A design review of a minibinder against the methyltransferase RsmG

The target is 16S rRNA (guanine(527)-N(7))-methyltransferase RsmG from Parasutterella secunda.
Target sequence: MDGIVGVMMFFLDQKRLQEGIKELNLSASDKQLQMLDKYSELLFKWNKTYNLTAITDKDDVLTHHILDSLSVVNVFKNYLAPNGSMLDVGSGGGLPAIPIAIMLPNCKVSMVETVGKKAAFLRQVTLNLKLTNVQVFHERVENLNHPPFDVISSRAFSSLKNFIDLSKHLLKEDGYWLALKGQKPEAELKEIKNVVSIIVQEVKVPFLNENRNIVMVKNE
Starting minibinder: MEELLKLLREFKEAEKAFRKNPESQRAKDETEEAHMDFSEKFEEVFGEHLPSEVAPGEPPLMDGKEAAEAYKERYERIKKFLEKKLNQ

The two are predicted to dock like this:
Amino acid sequence: MDGIVGVMMFFLDQKRLQEGIKELNLSASDKQLQMLDKYSELLFKWNKTYNLTAITDKDDVLTHHILDSLSVVNVFKNYLAPNGSMLDVGSGGGLPAIPIAIMLPNCKVSMVETVGKKAAFLRQVTLNLKLTNVQVFHERVENLNHPPFDVISSRAFSSLKNFIDLSKHLLKEDGYWLALKGQKPEAELKEIKNVVSIIVQEVKVPFLNENRNIVMVKNE
Amino acid sequence: MEELLKLLREFKEAEKAFRKNPESQRAKDETEEAHMDFSEKFEEVFGEHLPSEVAPGEPPLMDGKEAAEAYKERYERIKKFLEKKLNQ
Repeated sequence: MDGIVGVMMFFLDQKRLQEGIKELNLSASDKQLQMLDKYSELLFKWNKTYNLTAITDKDDVLTHHILDSLSVVNVFKNYLAPNGSMLDVGSGGGLPAIPIAIMLPNCKVSMVETVGKKAAFLRQVTLNLKLTNVQVFHERVENLNHPPFDVISSRAFSSLKNFIDLSKHLLKEDGYWLALKGQKPEAELKEIKNVVSIIVQEVKVPFLNENRNIVMVKNE
Repeated sequence: MEELLKLLREFKEAEKAFRKNPESQRAKDETEEAHMDFSEKFEEVFGEHLPSEVAPGEPPLMDGKEAAEAYKERYERIKKFLEKKLNQ
């Protein structure tokens, strides 16, 4: 993109963004910061028509979407290893999959989304940000035919059991499901059978007095 | 306008089906798609977005019954808003 030179107007508060990234023990190049900013602008713009997220305050996009998504990057990195592959199921507005793809450019990040307008948004983000490590599937996950992934993730799937059951054919034999939850899903955990292990890890989101939980389920 | 009202009816039917089957991911997805189709057409017809207080984004809901009720309420708010808009 050498032909685009001008005054950069940032959508996100760059000082707070960089402070949050540092708090999460991450680092971001200038290009990665610009990508996060552009993604946030696209998300906010499309949200006006399609209601992709509940966040309508521009200042809350930084904390409730971007820093929230970045708070799981180091956890995902542990399960992806260098150059690993992941599938995000029901990706919606791309949280956390797009931020992960920006921060981990050597990992393959695939997204599967059944809702056409959401898939179209994700493709527009991929094109605008020139994300070469991203692939978007407009399909139902149970019908997706693809070589298996190291990690399969979901944030807003109807239940943990359904998420696992409908995506098991896409997970590598030693792979992991990573489910993002607000609260520890103790009742749902009891329904999970035929897996090696289940671990729940709490993560903290910078500038928020809220924690998030990642449920990590190891495939057989 | 005719297409907009058709899309509103389709959204009503989708959220009603979702309320009958709150555990269904397919019913949830169809309700979301119907809402998005309506919202897009609304913007095309009126040149403005649905206000966020009328049609908030995906709620942070933990179960299907809560999500289905939220969509029922969203339908009712949209219906009232549109009726008010058409009377201006």
All structures and binding outcomes given here come out of computational models; none has been measured.

Evaluated D29M, E40D and H49N, made together on the starting design, which is the first incumbent. This mutant is predicted to bind far more weakly than the incumbent. In the incumbent, Asp29 on binder helix 2 hydrogen-bonds to the target's Thr114, packs against Val115 and forms a salt bridge with Arg140. Glu40, further along that helix, hydrogen-bonds to Tyr50 and pairs with Lys117, while His49, in the following loop, contacts Lys48. The model gives no reliable placement for the mutant, so its new contacts cannot be read. Methionine's lack of charge opposite Arg140 may contribute, but the three substitutions cannot be separated. The starting design remains the incumbent.

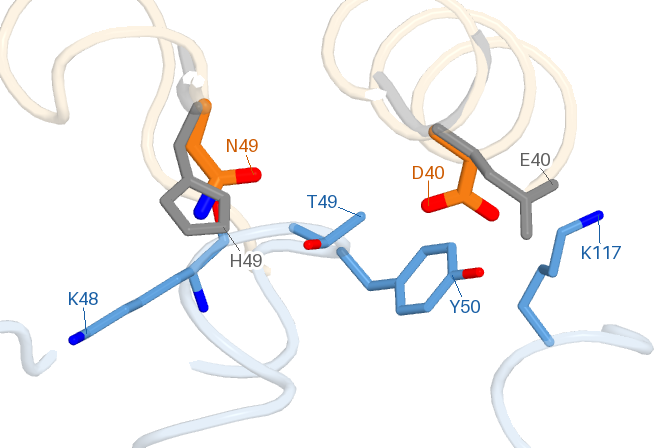
E40D and H49N, with the mutant laid onto the earlier design's pose, beside target residues Lys48, Thr49, Tyr50 and Lys117; the old side chain is gray, the new one orange and the target blue. These views use one predicted model apiece and draw its polar contacts as dashes; the text counts only contacts that most of the models share.

Here S39D and E43I, both on helix 2, are examined. Binding to the target is predicted to be diminished by them. Ser39 makes only marginal contact with the target's Thr49 and Asn51, whereas Asp39 hydrogen-bonds to Asn51. Glu43 both hydrogen-bonds to and packs on Thr49; Ile43 keeps only the packing. Elsewhere, His35 loses Asn51 and Ser52 loses Thr56. A plausible reason is that isoleucine's side chain cannot replace glutamate's hydrogen bond, though the pair was tested together. The incumbent is unchanged.

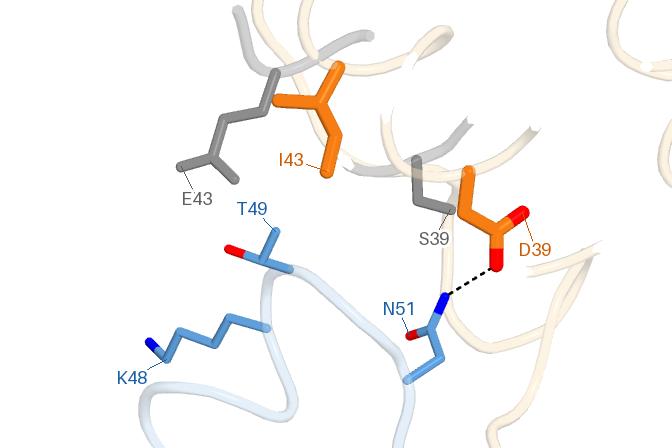
S39D and E43I near target residues Lys48, Thr49 and Asn51.

Looked at R26E with H35Y, again on helix 2. Predicted call: the pair does next to nothing to binding. Arg26 lies against the target's Arg140, like charge beside like; Glu26 still packs there, now with opposite charge. His35 packs on Asn51, and Tyr35 adds a hydrogen bond to it. Met36 also reaches Val115, but Glu33 gives up its own packing there. The contacts do not explain why these apparent improvements bring no clear gain. Neither substitution is carried forward.

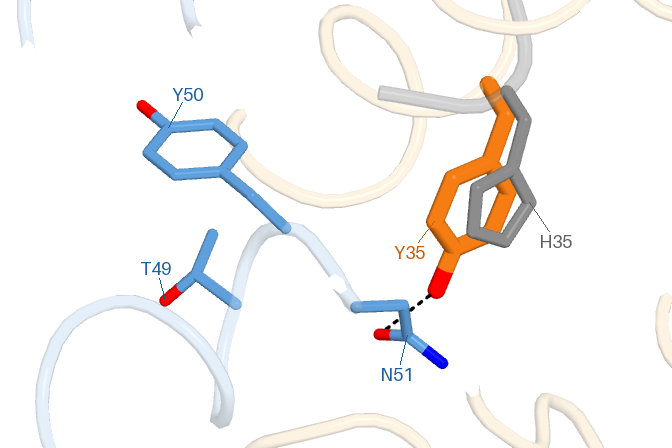
H35Y beside target residues Thr49, Tyr50 and Asn51.

Assessed H35Y with S39A; the mutant is predicted to outperform the incumbent by a large margin. This time Tyr35 hydrogen-bonds to the backbone of the target's Tyr50 and packs on Tyr50 and Leu52. Ala39 makes only slight contact with Thr49 and Tyr50. In the binder's loop, the backbones of Leu50 and Glu58 gain hydrogen bonds to the target, while Ala55 loses one. Tyrosine can offer both an aromatic surface and a polar hydroxyl, which may suit this patch, but H35Y gave no clear gain beside R26E, so it cannot take sole credit. Both substitutions are carried forward in the new incumbent.

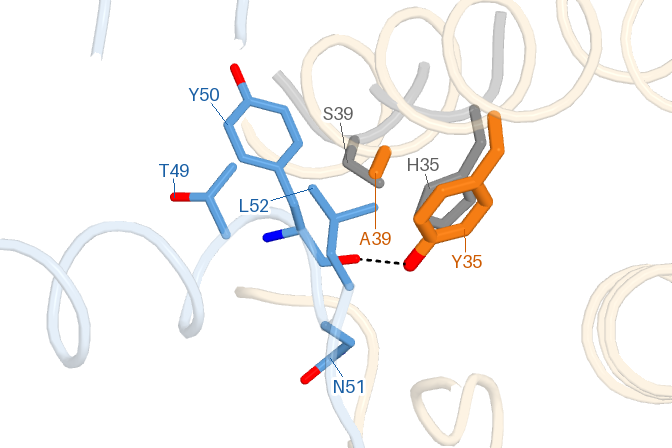
H35Y and S39A facing target residues Thr49, Tyr50, Asn51 and Leu52.

Now, when it comes to R9E, Q25F and A55H, binding to the target is predicted to get worse. Residue 9, on helix 1, has no steady target contact before or after. Gln25, on helix 2, packs on the target's Phe157 and hydrogen-bonds to Ser158 through both side chain and backbone. Phe25 instead packs on Phe157, Asn162 and Leu166. In the loop, His55 gains packing and a hydrogen bond to Asn51. Glu23 and Lys28 lose hydrogen bonds near the Gln25 site. Phenylalanine's side chain cannot hydrogen-bond, so the exchange of polarity for aromatic surface may be a poor one here. The incumbent stays.

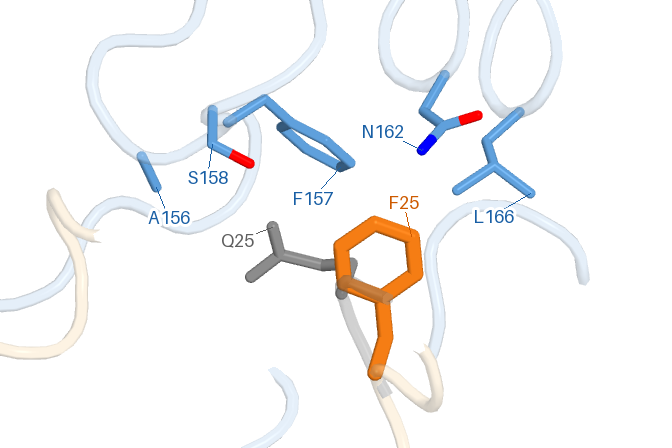
Q25F among target residues Ala156, Phe157, Ser158, Asn162 and Leu166.

With K16E, Q25F and F81Y, the binder may well bind the target far less avidly, by the model's estimate. Residues 16 and 81, on helices 1 and 3, touch nothing steadily in either version. Phe25 now packs on the target's Gly90 and Phe157, again without glutamine's hydrogen bonds to Ser158. Asp29 also loses its salt bridge with Arg140 and its packing on Thr114. That lost charge pairing may matter, but the contacts do not show which substitution caused it. None is kept.

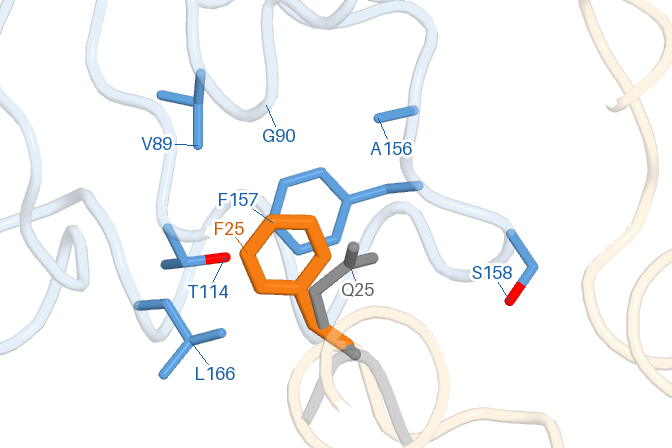
Q25F near target residues Val89, Gly90, Thr114, Ala156, Phe157, Ser158 and Leu166.

Evaluated Q25F, A55H and P60A. This mutant is predicted to bind about as strongly as the incumbent. Phe25 once more exchanges hydrogen bonds to Ser158 for packing on the target's Phe157, Asn162 and Leu166, while His55 packs on Asn51. Pro60, in the loop, grazes Arg155 and Arg212; Ala60 grazes Lys118 and Ala156. The whole binder shifts, and Glu32 gains packing on Val115 and Lys118. These gains may offset the polar losses at Ser158, though the shift makes any single cause uncertain. The incumbent stays.

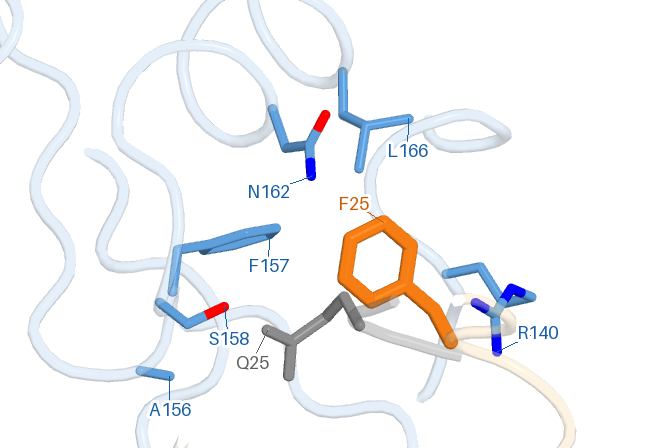
Q25F beside target residues Arg140, Ala156, Phe157, Ser158, Asn162 and Leu166.

Here M36W and E58I are examined. Binding to the target is predicted to be greatly diminished by them. Met36, on helix 2, packs on the target's Trp46, Tyr50, Leu52, Lys117 and Lys118. Trp36 gives up Trp46 but picks up Val115. Loop residue 58 loses its backbone hydrogen bonds with Leu52 and Ala54. Asp29 and Glu32 now lie near the target's acidic Glu142 and Glu113. Tryptophan's bulk may fit this site poorly, but the loop change confounds the result. The incumbent holds.

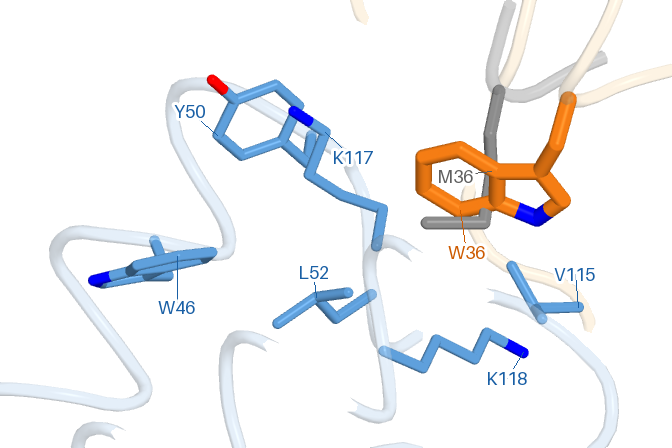
M36W with target residues Trp46, Tyr50, Leu52, Val115, Lys117 and Lys118.

Looked at M36A with E58A. Predicted call: the pair strongly reduces binding. Ala36 packs only on the target's Lys117, while Ala58 keeps a backbone hydrogen bond with Ala54 but loses the one with Leu52. Tyr35 swaps its contacts with Tyr50 and Leu52 for a hydrogen bond to Asn51. Alanine is probably too small to cover the surface methionine reaches, although residue 58 changed as well. Neither substitution is kept.

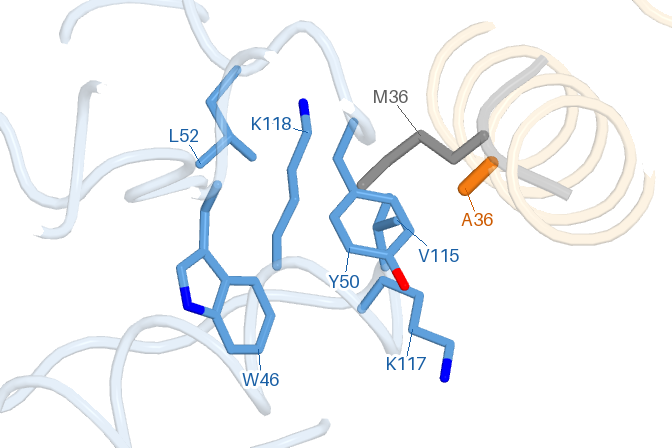
M36A with target residues Trp46, Tyr50, Leu52, Val115, Lys117 and Lys118.

Assessed K20E, R26E and P60A; the mutant is predicted to outperform the incumbent plainly. Residue 20, on helix 1, has no steady target contact. Glu26 packs on the target's Arg140, as Arg26 did, but replaces a like charge with an opposite one. Ala60 grazes Lys118 and Ala156. Glu32, Glu40 and Glu43 gain packing, while Lys28 and Glu58 lose hydrogen bonds. Relieving repulsion at Arg140 is a reasonable partial explanation, but R26E made no clear difference beside H35Y, so the credit stays shared. All three substitutions join H35Y and S39A in the new incumbent.

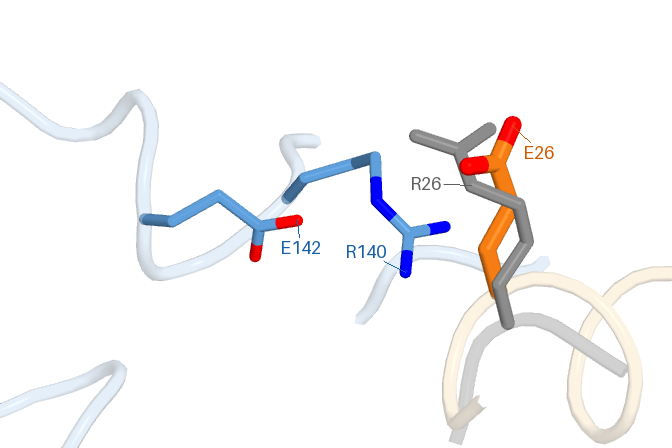
R26E near target residues Arg140 and Glu142.

Now, when it comes to M36F and E58K, binding to the target is predicted to get much worse. Phe36 loses the target's Trp46 and gains Val115, as Trp36 did. Lys58 replaces packing on Leu52 and Thr53 with a backbone hydrogen bond to Leu52. Gln25 loses its contacts with Phe157 and Ser158. Rigid aromatic rings may suit the methionine site less well than a flexible chain, but the two substitutions remain entangled. The incumbent stays.

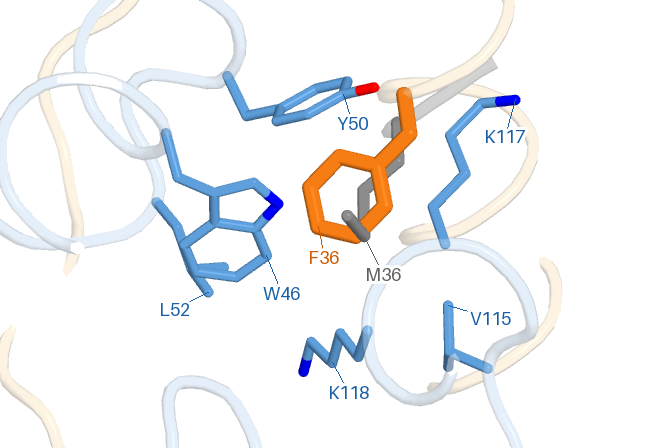
M36F beside target residues Trp46, Tyr50, Leu52, Val115, Lys117 and Lys118.

With Q25E and M36F, the binder may well bind the target less avidly, according to the prediction. Glu25 keeps glutamine's packing on Phe157 and hydrogen bonds to Ser158, and adds one to Asn162. Phe36 gains Val115 but loses Trp46 and Leu52, and Tyr35 also loses Leu52. Less cover over this nonpolar surface could explain the drop, although the added charge at residue 25 cannot be excluded. Nothing is carried forward.

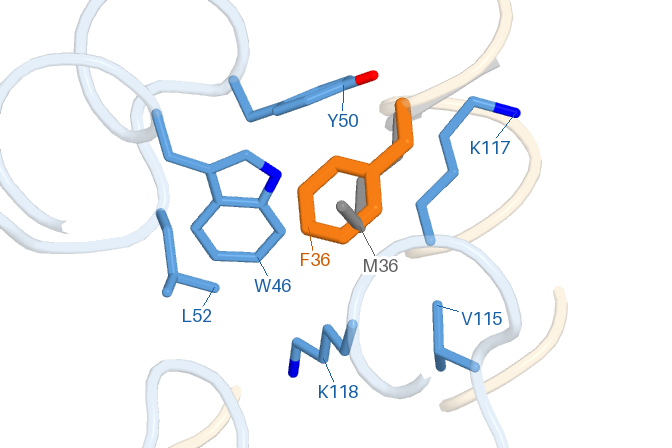
M36F facing target residues Trp46, Tyr50, Leu52, Val115, Lys117 and Lys118.

Evaluated E40D, E58K and K65D. This mutant is predicted to bind far more weakly than the incumbent. Asp40 retains the hydrogen bond to the target's Tyr50 and the salt bridge with Lys117. Lys58 still packs on Leu52 and Thr53, and adds Ala54. Residue 65, on helix 3, has no steady contact. The clearest loss is remote: Gln25 drops Phe157 and Ser158. The contacts at the changed positions do not explain so large a fall. The incumbent is unchanged.

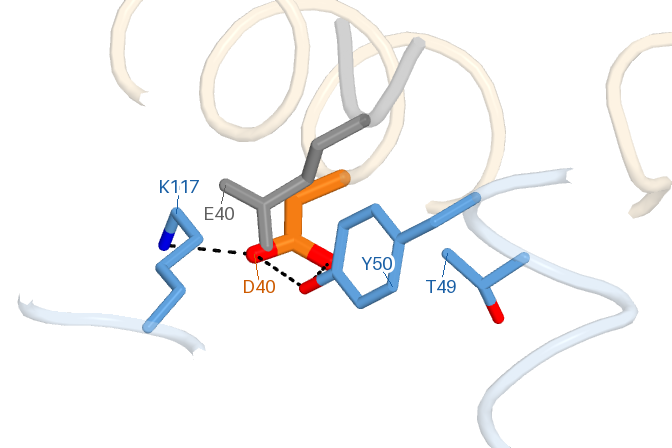
E40D beside target residues Thr49, Tyr50 and Lys117.

Here H49F and G64H are examined. Binding to the target is predicted to be essentially unaffected by them. His49 packs on the target's Lys48, and Phe49 spreads onto Thr49 too. Residue 64, on helix 3, merely grazes Ser158 in both versions. Gln25 loses packing on Phe157 and a hydrogen bond to the backbone of Ser158, while Glu43 loses packing on Thr49. The wider aromatic contact may compensate for these losses. Neither substitution is adopted.

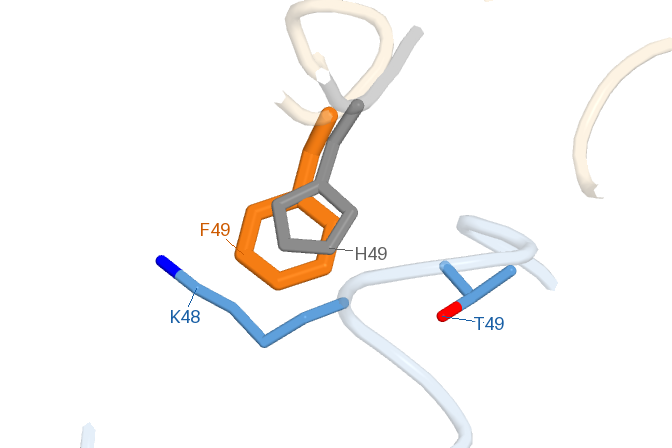
H49F near target residues Lys48 and Thr49.

Looked at E26W, D29N and A39K, all on helix 2. Predicted call: the trio strongly reduces binding. In the incumbent, Glu26 packs on the target's Arg140, Asp29 forms a salt bridge with it and contacts Thr114, and Ala39 packs on Tyr50. The mutant has no dependable modelled placement, so its replacement contacts are unknown. Both E26W and D29N remove negative charge near Arg140, a likely weakness, but A39K may also contribute. The incumbent stays.

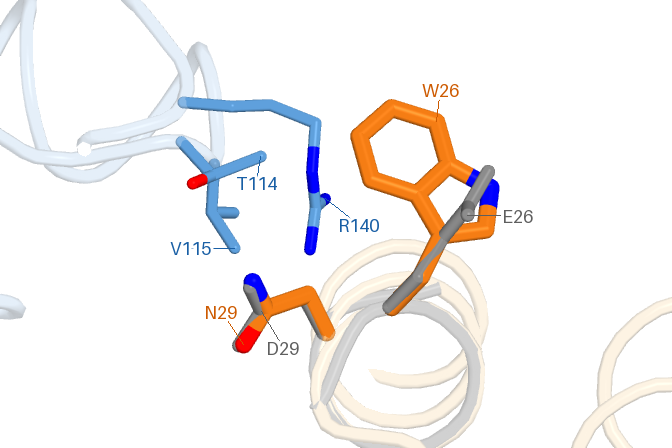
E26W and D29N, with the mutant laid onto the earlier design's pose, near target residues Thr114, Val115 and Arg140.

Assessed E40D with A55F; the mutant is predicted to underperform the incumbent by a wide margin. Asp40 keeps its hydrogen bond to the target's Tyr50 and its salt bridge with Lys117, but no longer packs on Lys117. Phe55, like Ala55, packs on Asn51. Tyr35 moves its hydrogen bond from the backbone of Tyr50 to that of Thr49 and loses Leu52. Aspartate's shorter side chain may cover Lys117 less well, but the larger loop residue could equally be involved. Neither is kept.

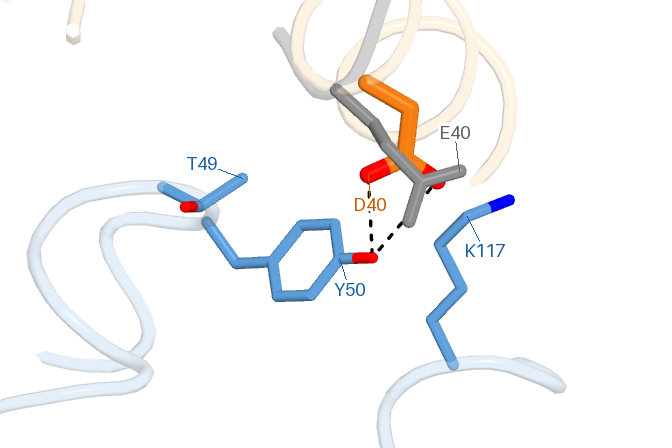
E40D with target residues Thr49, Tyr50 and Lys117.

Now, when it comes to K28Y, E58S and L61Q, binding to the target is predicted to get worse. Tyr28, on helix 2, gains packing on the target's Phe157. In the loop, Ser58 loses packing on Leu52 but gains a backbone hydrogen bond with Thr53. Leu61 packs on Arg155 and Ala156, whereas Gln61 only grazes Arg155. Gln25, Glu26 and Glu32 also lose contacts. Losing nonpolar cover at residue 61 may hurt, but the three substitutions cannot be separated. The incumbent stands.

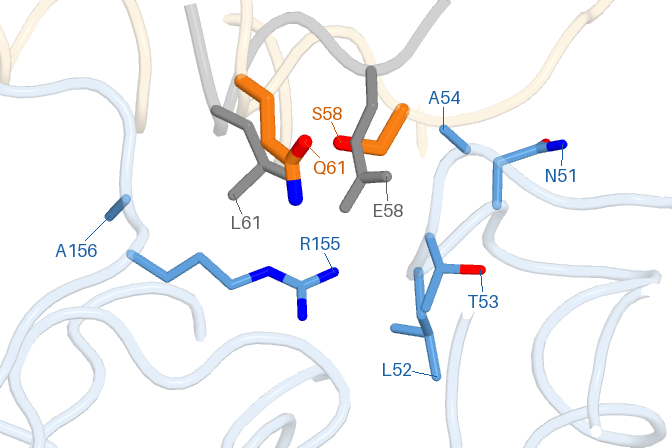
E58S and L61Q near target residues Asn51, Leu52, Thr53, Ala54, Arg155 and Ala156.

The best design overall is the mutant that added K20E, R26E and P60A to H35Y and S39A. It is predicted to bind far more strongly than the starting design.
Best design: MEELLKLLREFKEAEKAFRENPESQEAKDETEEAYMDFAEKFEEVFGEHLPSEVAPGEPALMDGKEAAEAYKERYERIKKFLEKKLNQ

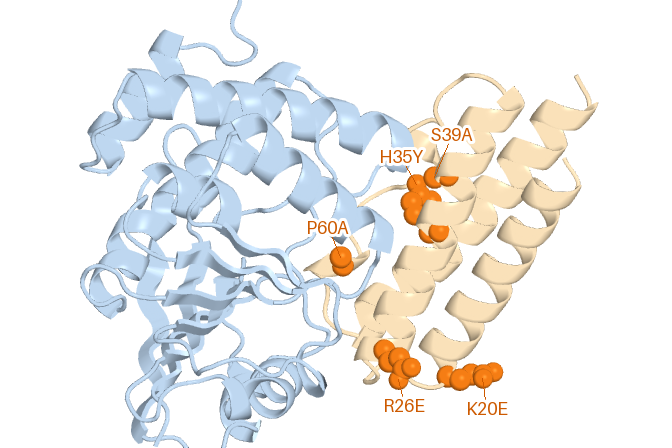
The whole complex, with the target pale blue, the binder pale orange and the side chains that differ from the start shown as orange spheres.

What this target wants, as far as the predictions favor anything, is a binder whose second helix carries most of the interface. Near Arg140, they favor acidic side chains: Asp29 for its salt bridge, since both mutants that replaced it fell far behind, and Glu26 over arginine or tryptophan, though always in mixed company. At position 36, they favor methionine, which spans Trp46, Tyr50, Leu52 and the lysines; alanine, phenylalanine and tryptophan all sat in weaker mutants. Tyr35 with a small Ala39 is the favored pairing beside Tyr50, while aspartate or lysine at 39 appeared only in losing combinations. Glu40 suits Tyr50 and Lys117, and shortening it to aspartate is best avoided, even though the salt bridge can survive. Glu43 is worth keeping for Thr49. Gln25 offers polar contacts to Ser158; phenylalanine there ranged from neutral to much worse. In the loop, keep Glu58 and Leu61 unless a change can be tested alone, and treat position 49 as tolerant of phenylalanine. Most of these lessons come from combined substitutions, so single changes at positions 36, 40 and 58 would teach the most.